A minibinder for a Ferrimonas SWIM-type domain-containing protein

The binder covered a surface of the Ferrimonas SWIM-type domain-containing protein where an N-terminal helix lay beside an exposed strand. Both offered leucines for packing, and charged side chains surrounded them. Because all structures and outcomes here were computed rather than measured, every effect on binding is a prediction.

Target sequence: MDMDKLSLLAGERSAKRGLNYFQEGRVGTLTIRGDQVMAQVSGRESYSVTLTLNDRLLEGECSCPASDHSEFCKHCVAVALAWERQRRAPDWLVNYLKRQKKDRLIELLVRQIMSDESLACAWKRRLGAGGRSGDKG

Starting binder, 91 residues: QRRLRYHLEGGRFSAAEMREARRMAREIAEEEERRGSPYRELYVVIIKDENGEISATPGGTAEEALERINSVPPEERKKHSFIVFYMELKQ

The predicted pose of the binder on its target:
């Protein structure tokens, strides 16, 4: 789930605030059990967040005061982002890459990009556009 | 980017209204599955009008959900409350 979709669920303001919380490292360790994801999120206090896929519907619960006024608060957004990151970048892969020297990482990345013609073309377009703005796409 | 610029406020629904909204959304998802949808993400927009009447849009993509919200004229949109549910259909 990306920021555009989270903005639909939480509203743009809460989604942006949740992104800030996520980027600031405020989401603790995720506990994933079936259709449930739980984490502590550091704000003024530590808040308990549970995301549940309950009978097809994604529900967020949070112990924060804002939960009385919001069905999907910024803390739920932060946990959703952390969950998406973990699905895209599992610990075994990230830890492996962190141990590599810069030159090795460059070699691995170049090999992957050049192994797929469409991906290589996409990178060429991106790098050709890098001499000016408009990168918000 | 531009298609998803609308800001939604979900805090204008009472607990009873939220229970009804979730029930409506789940009914929509069940109907989509009965129609033989193999698997997809489903977004449902719940709209509360200025008279307090609650309705649900047909289920759709995130882009369709945004289009449905934006189809409400801007002046009328200020008088409505919206909440969007994300749902997963089983394969």
């Amino acid at each position: 789930m990306d920021m555009d979709k989270l903005s639909l669920l939480a509203g743009e303001r809460s989604a942006k605030r949740g992104l800030n919380y996520f980027q600031e490292g405020r989401v603790g360790t995720l506990t994933i059990r079936g259709d449930q994801v739980m984490a502590q999120v550091s704000g003024r206090e530590s808040y308990s967040v549970t995301l549940t896929l309950n009978d097809r519907l994604l529900e967020g619960e949070c112990s924060c005061p804002a939960s009385d006024h919001s069905e999907f608060c910024k803390h739920c957004v932060a946990v959703a982002l952390a969950w998406e990151r973990q699905r895209r970048a599992p610990d075994w892969l990230v830890n492996y890459l962190k141990r590599q020297k810069k030159d090795r990482l460059i070699e691995l990345l170049v090999r992957q990009i050049m192994s797929d013609e469409s991906l290589a073309c996409a990178w060429k377009r991106r790098l050709g556009a890098g001499g000016r703005s408009g990168d918000k796409g | 980017q531009r298609r998803l610029r609308y800001h939604l406020e979900g805090g204008r629904f009472s607990a009873a209204e939220m229970r009804e909204a979730r029930r409506m959304a789940r009914e929509i998802a069940e109907e989509e599955e009965r129609r033989g949808s193999p698997y997809r993400e489903l977004y449902v927009v719940i709209i509360k009008d200025e008279n307090g009447e609650i309705s649900a849009t047909p289920g759709g993509t995130a882009e369709e959900a945004l289009e449905r919200i934006n189809s409400v004229p801007p002046e009328e949109r200020k008088k409505h409350s919206f909440i969007v549910f994300y749902m997963e259909l089983k394969q």

At the start, the binder's third strand paired with the target backbone at R56 and L58. Its first helix ran past target D55, R56, L57 and E71, while its first strand and second helix faced target K5 and L8. Each change was made on the current lead, the best design up to that point, and compared with it.

Trial 1, L4Y in the binder's N-terminal loop, left computed binding about the same. Neither leucine nor tyrosine held a steady contact with the target, so the ring apparently had nothing to add. The leucine stayed.

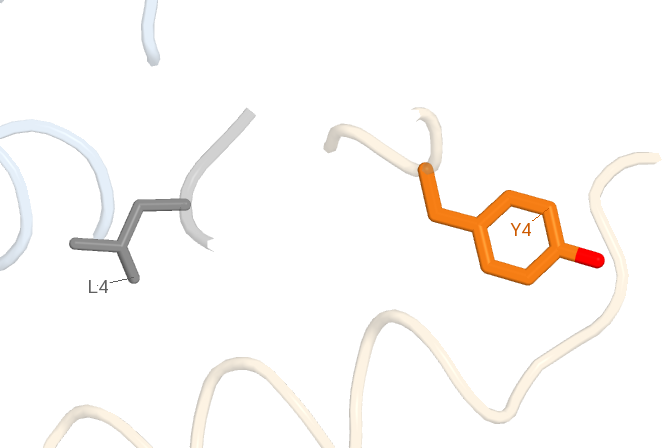
L4Y, with the old side chain in gray laid onto the new pose and the new one in orange; target residues, blue when shown, are too distant to be drawn. Here and below, any dashes link polar atoms that lie close in one sampled model; the text follows the consensus of the predictions, so the two can differ.

In trial 2, A62R in the second helix brought a large predicted loss. The alanine had packed against target K5, and with arginine the binder could not be placed reliably. A long, positive side chain probably fitted badly so close to a lysine.

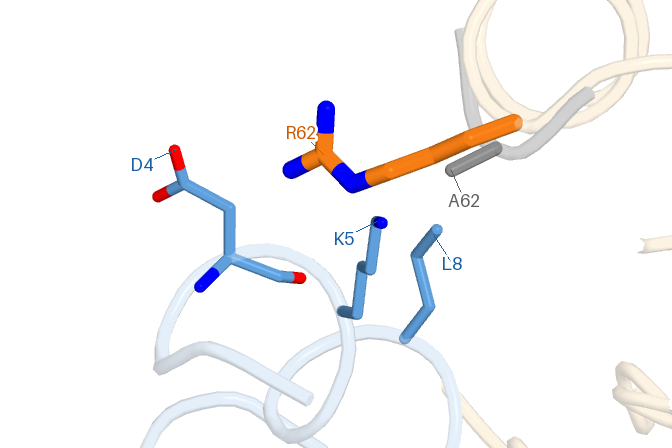
A62R laid onto the earlier pose, with target D4, K5 and L8.

Trial 3 made M18Q in the first helix, and computed binding went down sharply. The methionine had rested against target E71, whereas the variant had no dependable pose. Glutamine is similar in length but more polar, so nonpolar packing may have mattered, though this contact hardly explains so large a drop.

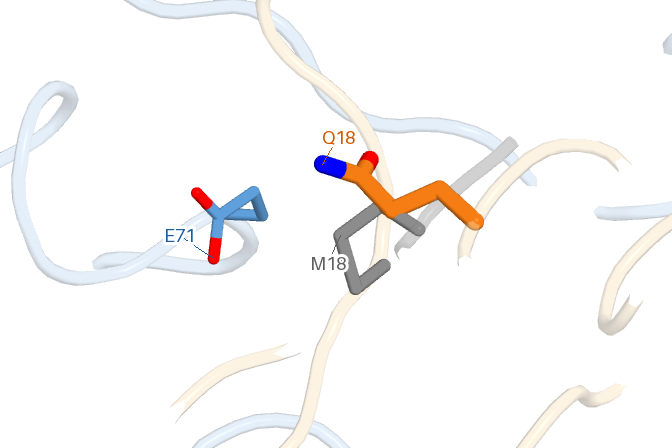
M18Q beside target E71.

With A25L in the same helix, trial 4 was predicted to bind far more weakly. The alanine had only grazed target L57, and the leucine variant gave no convincing complex. The space there may have had room for a methyl group and little more.

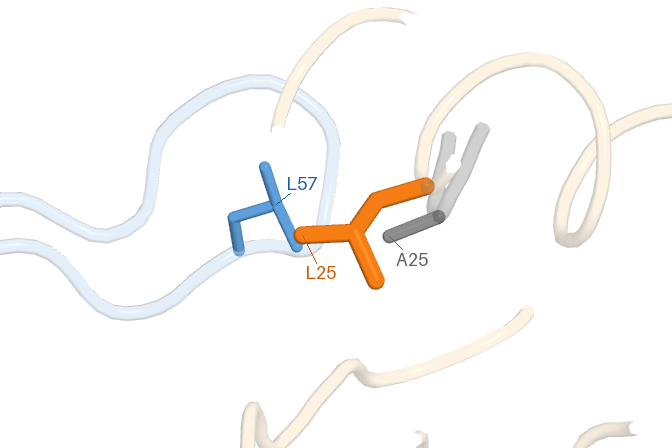
A25L beside target L57.

F85V, in the third strand, was predicted to weaken binding greatly in trial 5. The phenylalanine had lain against target L57, next to the paired backbones, and with valine the binder's placement became uncertain. Valine suits a strand but presumably could not fill the space left by the ring.

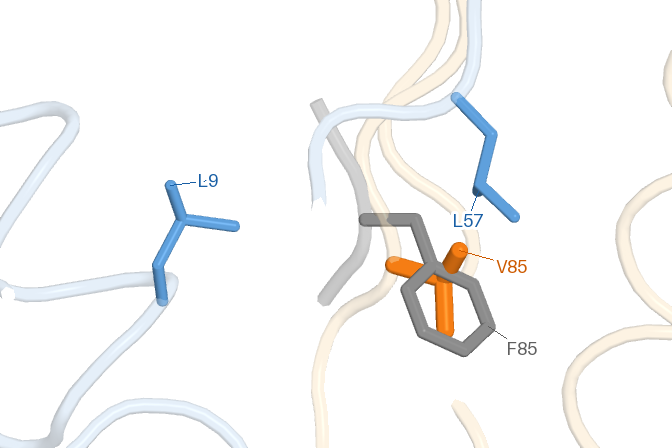
F85V with target L9 and L57.

Trial 6 tried F85I, which also gave a large predicted loss. Isoleucine's extra carbon did not restore a reliable pose. Together, these substitutions suggested that hydrophobicity alone was insufficient, and that packing on target L57 needed the reach or flat face of the ring.

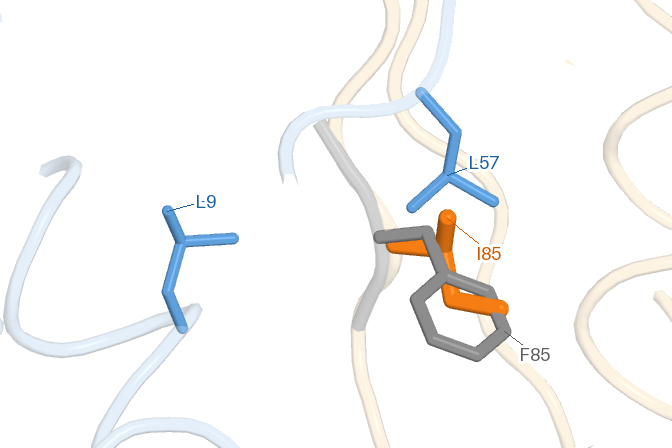
F85I laid onto the earlier pose, with target L9 and L57.

Trial 7, I83K in the third strand, produced a large predicted gain. The isoleucine had packed against target E71, while the lysine hydrogen-bonded to the backbone of target L9. Elsewhere, binder L4 settled against target S7, and binder L8 left target L8. A flexible, positive side chain plausibly suited a site with a backbone carbonyl and a nearby glutamate better than a hydrocarbon did. This variant became the current lead.

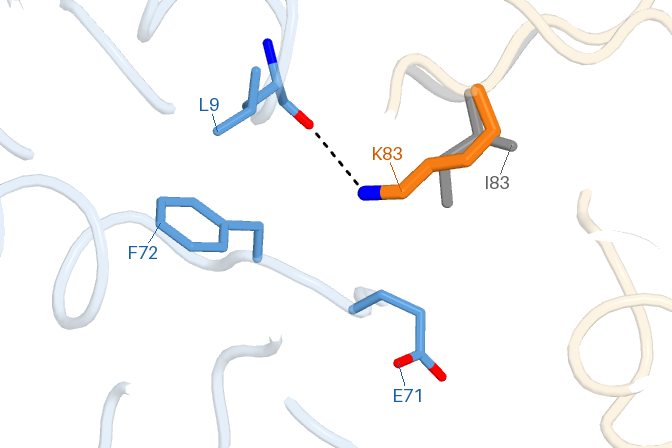
I83K with target L9, E71 and F72, the old binder laid onto the new pose.

In trial 8, R22N in the first helix sent computed binding steeply down. The arginine had packed on target L57 and formed a salt bridge with target E71; asparagine merely brushed target L57 and E59. Short and neutral, it seemed unable to replace either the arginine's nonpolar stem or its charged tip.

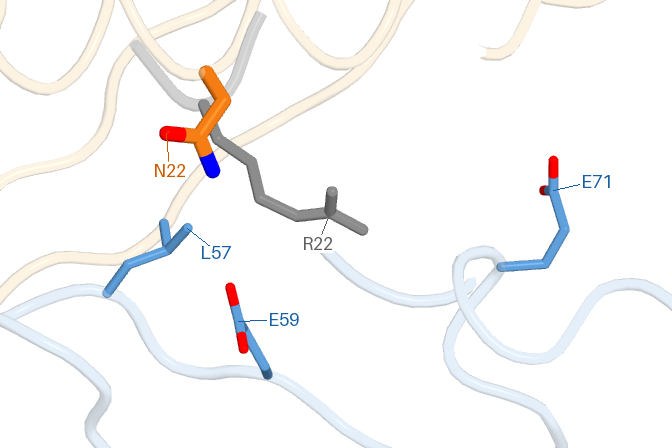
R22N with target L57, E59 and E71.

Trial 9, R26E one helical turn along, was expected to reduce affinity severely. The arginine had hydrogen-bonded to the target backbone at N54 and D55, packed against D55 and L57, and formed salt bridges with D55 and E59. No trustworthy pose emerged for glutamate, whose side chain could not donate those hydrogen bonds and was probably repelled by the acids.

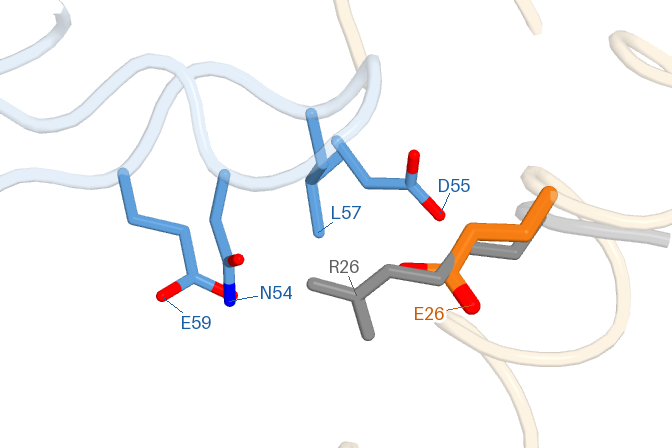
R26E with target N54, D55, L57 and E59.

Y6M, in the N-terminal loop, gave a predicted loss in trial 10. In the current lead, the tyrosine hydrogen-bonded to the backbone of target L8. Methionine made no lasting contact and the binder shifted, suggesting that the tyrosine had helped tether this loop.

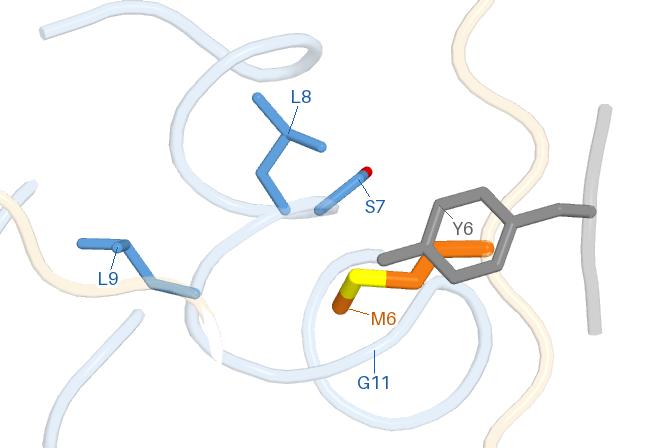
Y6M with target S7, L8, L9 and G11, the old binder laid onto the new pose.

Trial 11 made R3K in the same loop, with essentially no change in computed binding. The arginine had only skimmed target D4, so there was probably little to lose when lysine kept the charge without a steady contact. The change was not carried forward.

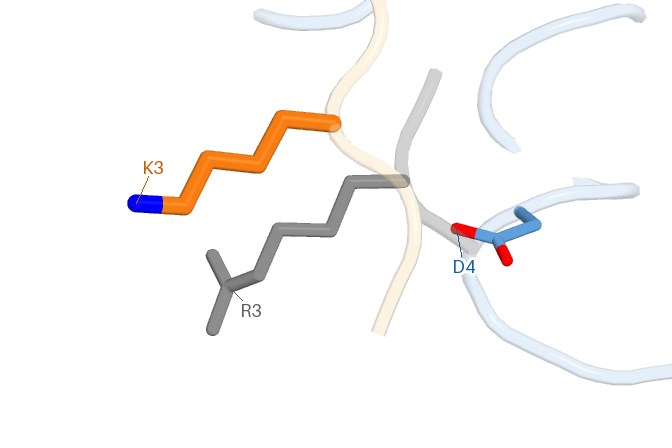
R3K near target D4.

In trial 12, E33D in the first helix was predicted to weaken binding. Aspartate preserved the salt bridge with target R56 but lost the glutamate's packing against it, and binder R26 lost its hydrogen bond to the backbone of target D55. Length appeared to matter here as well as charge.

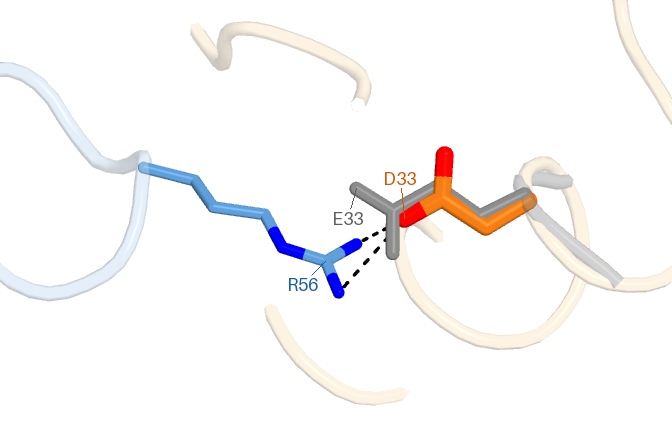
E33D beside target R56, the old binder laid onto the new pose.

Trial 13 placed A65I in the second helix, and computed binding went down. The alanine had made glancing contact with target L8, but isoleucine found no steady partner, and binder L4 came off target S7. The bulkier, beta-branched residue may have disturbed the helix or its neighbors without adding any interface.

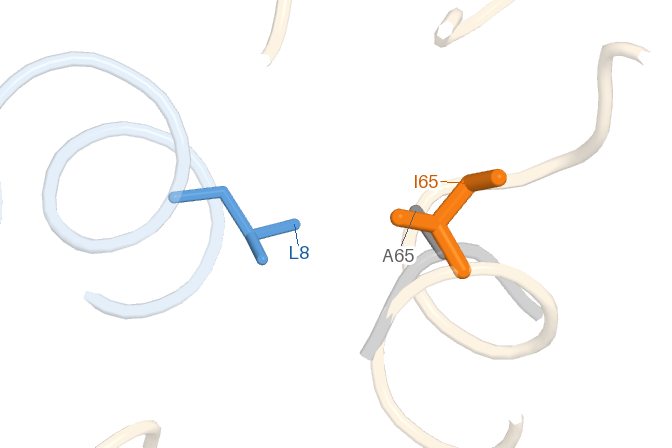
A65I near target L8.

With E41Y in the first strand, trial 14 was predicted to bind much more weakly. The glutamate had formed a salt bridge with target K5, and the tyrosine variant could not be positioned with confidence. Trading a complementary charge for a bulky neutral ring was the likely cause.

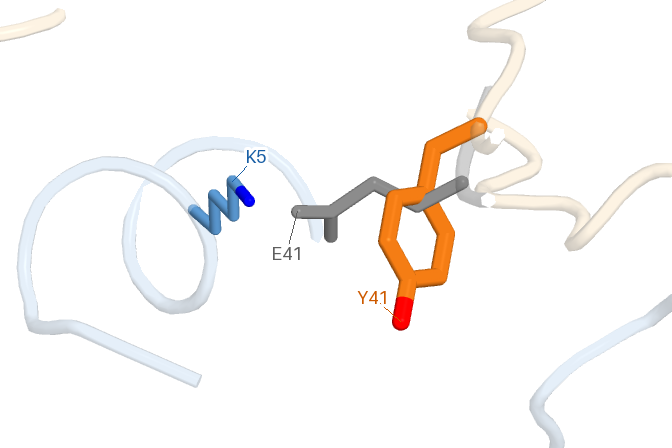
E41Y beside target K5.

Trial 15, Y86S in the third strand, led to a heavy predicted loss. The tyrosine had packed against target M1, L9 and L58 while its backbone paired with that of L58. Serine could in principle make the same backbone bond, yet the complex was poorly defined, which pointed to a need for side-chain packing.

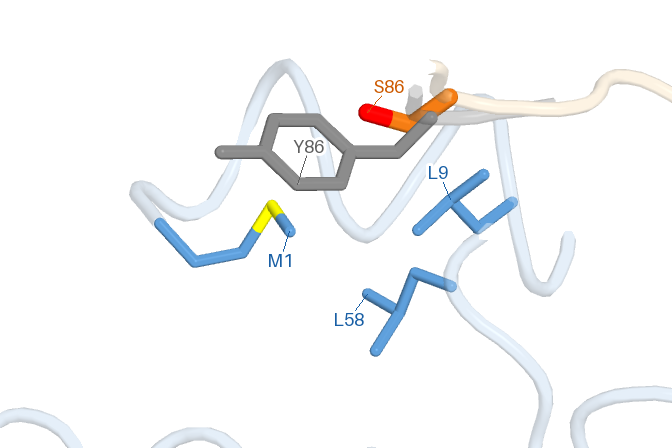
Y86S with target M1, L9 and L58.

With Y43L in the first strand, trial 16 was predicted to bind more tightly. Leucine packed against target K5 as tyrosine had, but the pose shifted. Binder E41 gained a hydrogen bond to the backbone of target M1 and packing against K5, and binder A62 met target D4. In exchange, binder L4, M18 and L66 lost their packing on target S7, E71 and L8, respectively. The smaller side chain may have let the binder sit better against the target's N-terminus. The change joined I83K in the current lead.

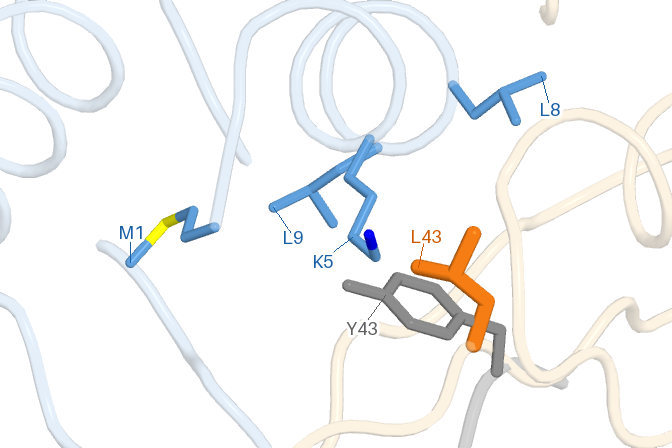
Y43L with target M1, K5, L8 and L9.

In trial 17, Y86V was expected to reduce affinity. Valine retained the backbone bond to target L58 and the packing on M1 and L58, but touched L9 instead of K5. Binder E41 swapped its salt bridge from target K5 to R87 and packed on target M1, while binder K90 stopped packing on target R56. Valine seemed to do part of the tyrosine's job, and the loss was milder than with serine, although that change was made on an earlier lead.

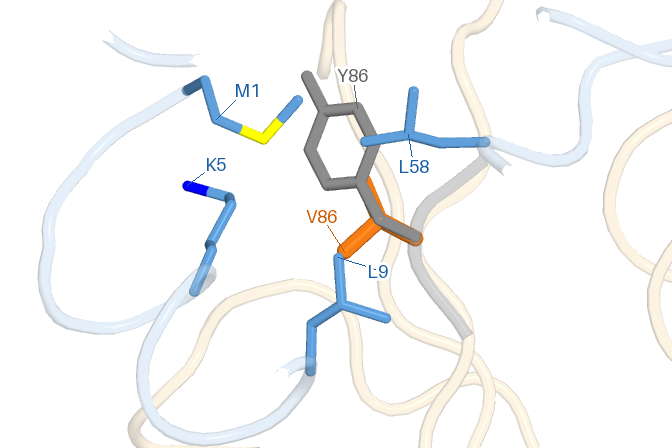
Y86V with target M1, K5, L9 and L58.

Trial 18 made L43E, and computed binding went down. Glutamate still packed against target K5 but formed no salt bridge with it, despite the opposite charges. The contacts did not explain the loss; partly burying an unpaired carboxylate was one possible cost.

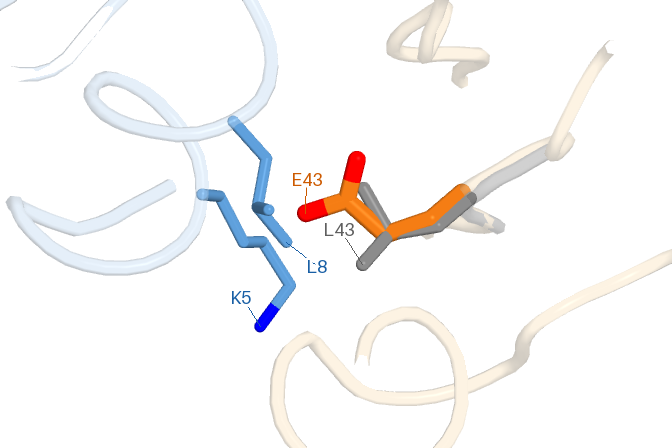
L43E with target K5 and L8, the old binder laid onto the new pose.

V84M, in the third strand, gave a predicted loss in trial 19. Methionine packed on target L8 as valine had, and binder L43 and L66 now did so too, but binder R40 came close to the like-charged target R88. That repulsion, or the loss of a strand-favoring valine, may have outweighed the extra packing. The valine was kept.

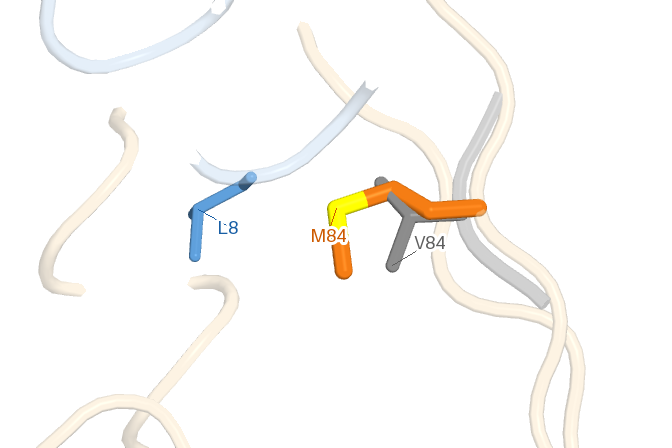
V84M beside target L8, the old binder laid onto the new pose.

The best design overall came from trial 16 and carried I83K and Y43L. It was predicted to bind far more tightly than the start, and its interface was modelled with confidence. In that pose, binder K83 formed a salt bridge with target E71 in place of its earlier backbone hydrogen bond, and binder R22 paired with target E59.

Final binder: QRRLRYHLEGGRFSAAEMREARRMAREIAEEEERRGSPYRELLVVIIKDENGEISATPGGTAEEALERINSVPPEERKKHSFKVFYMELKQ

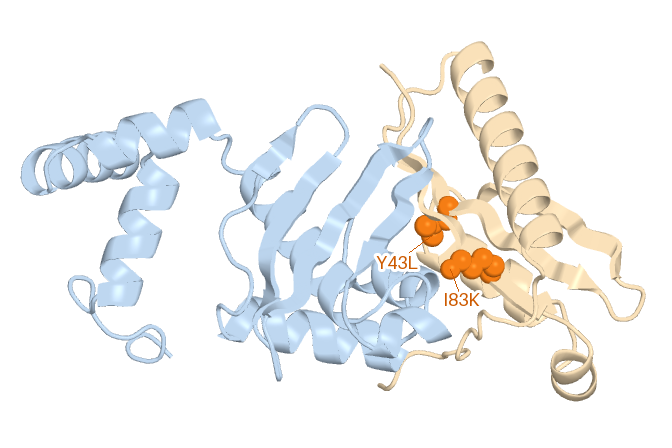
The whole final complex, with the target in pale blue, the binder in pale orange and the side chains from Y43L and I83K as orange spheres.

Against this target, the predictions favored a binder strand paired through Y86 and E88 with the target backbone at L58 and R56. That strand did best with aromatic residues at 85 and 86 against the target's leucines, a compact valine at 84, and a lysine at 83 within reach of target E71. Around it, they favored long, complementary charges: binder R22 and R26 toward the acids around target L57, binder E33 toward target R56, and binder E41 toward target K5. Leucine was preferred to tyrosine or glutamate at binder position 43, and on an earlier lead, tyrosine to methionine at 6. The changes to avoid were shrinking the aromatics, shortening, neutralizing or reversing those charges, making binder M18 polar, and adding bulk at binder A25, A62 or A65.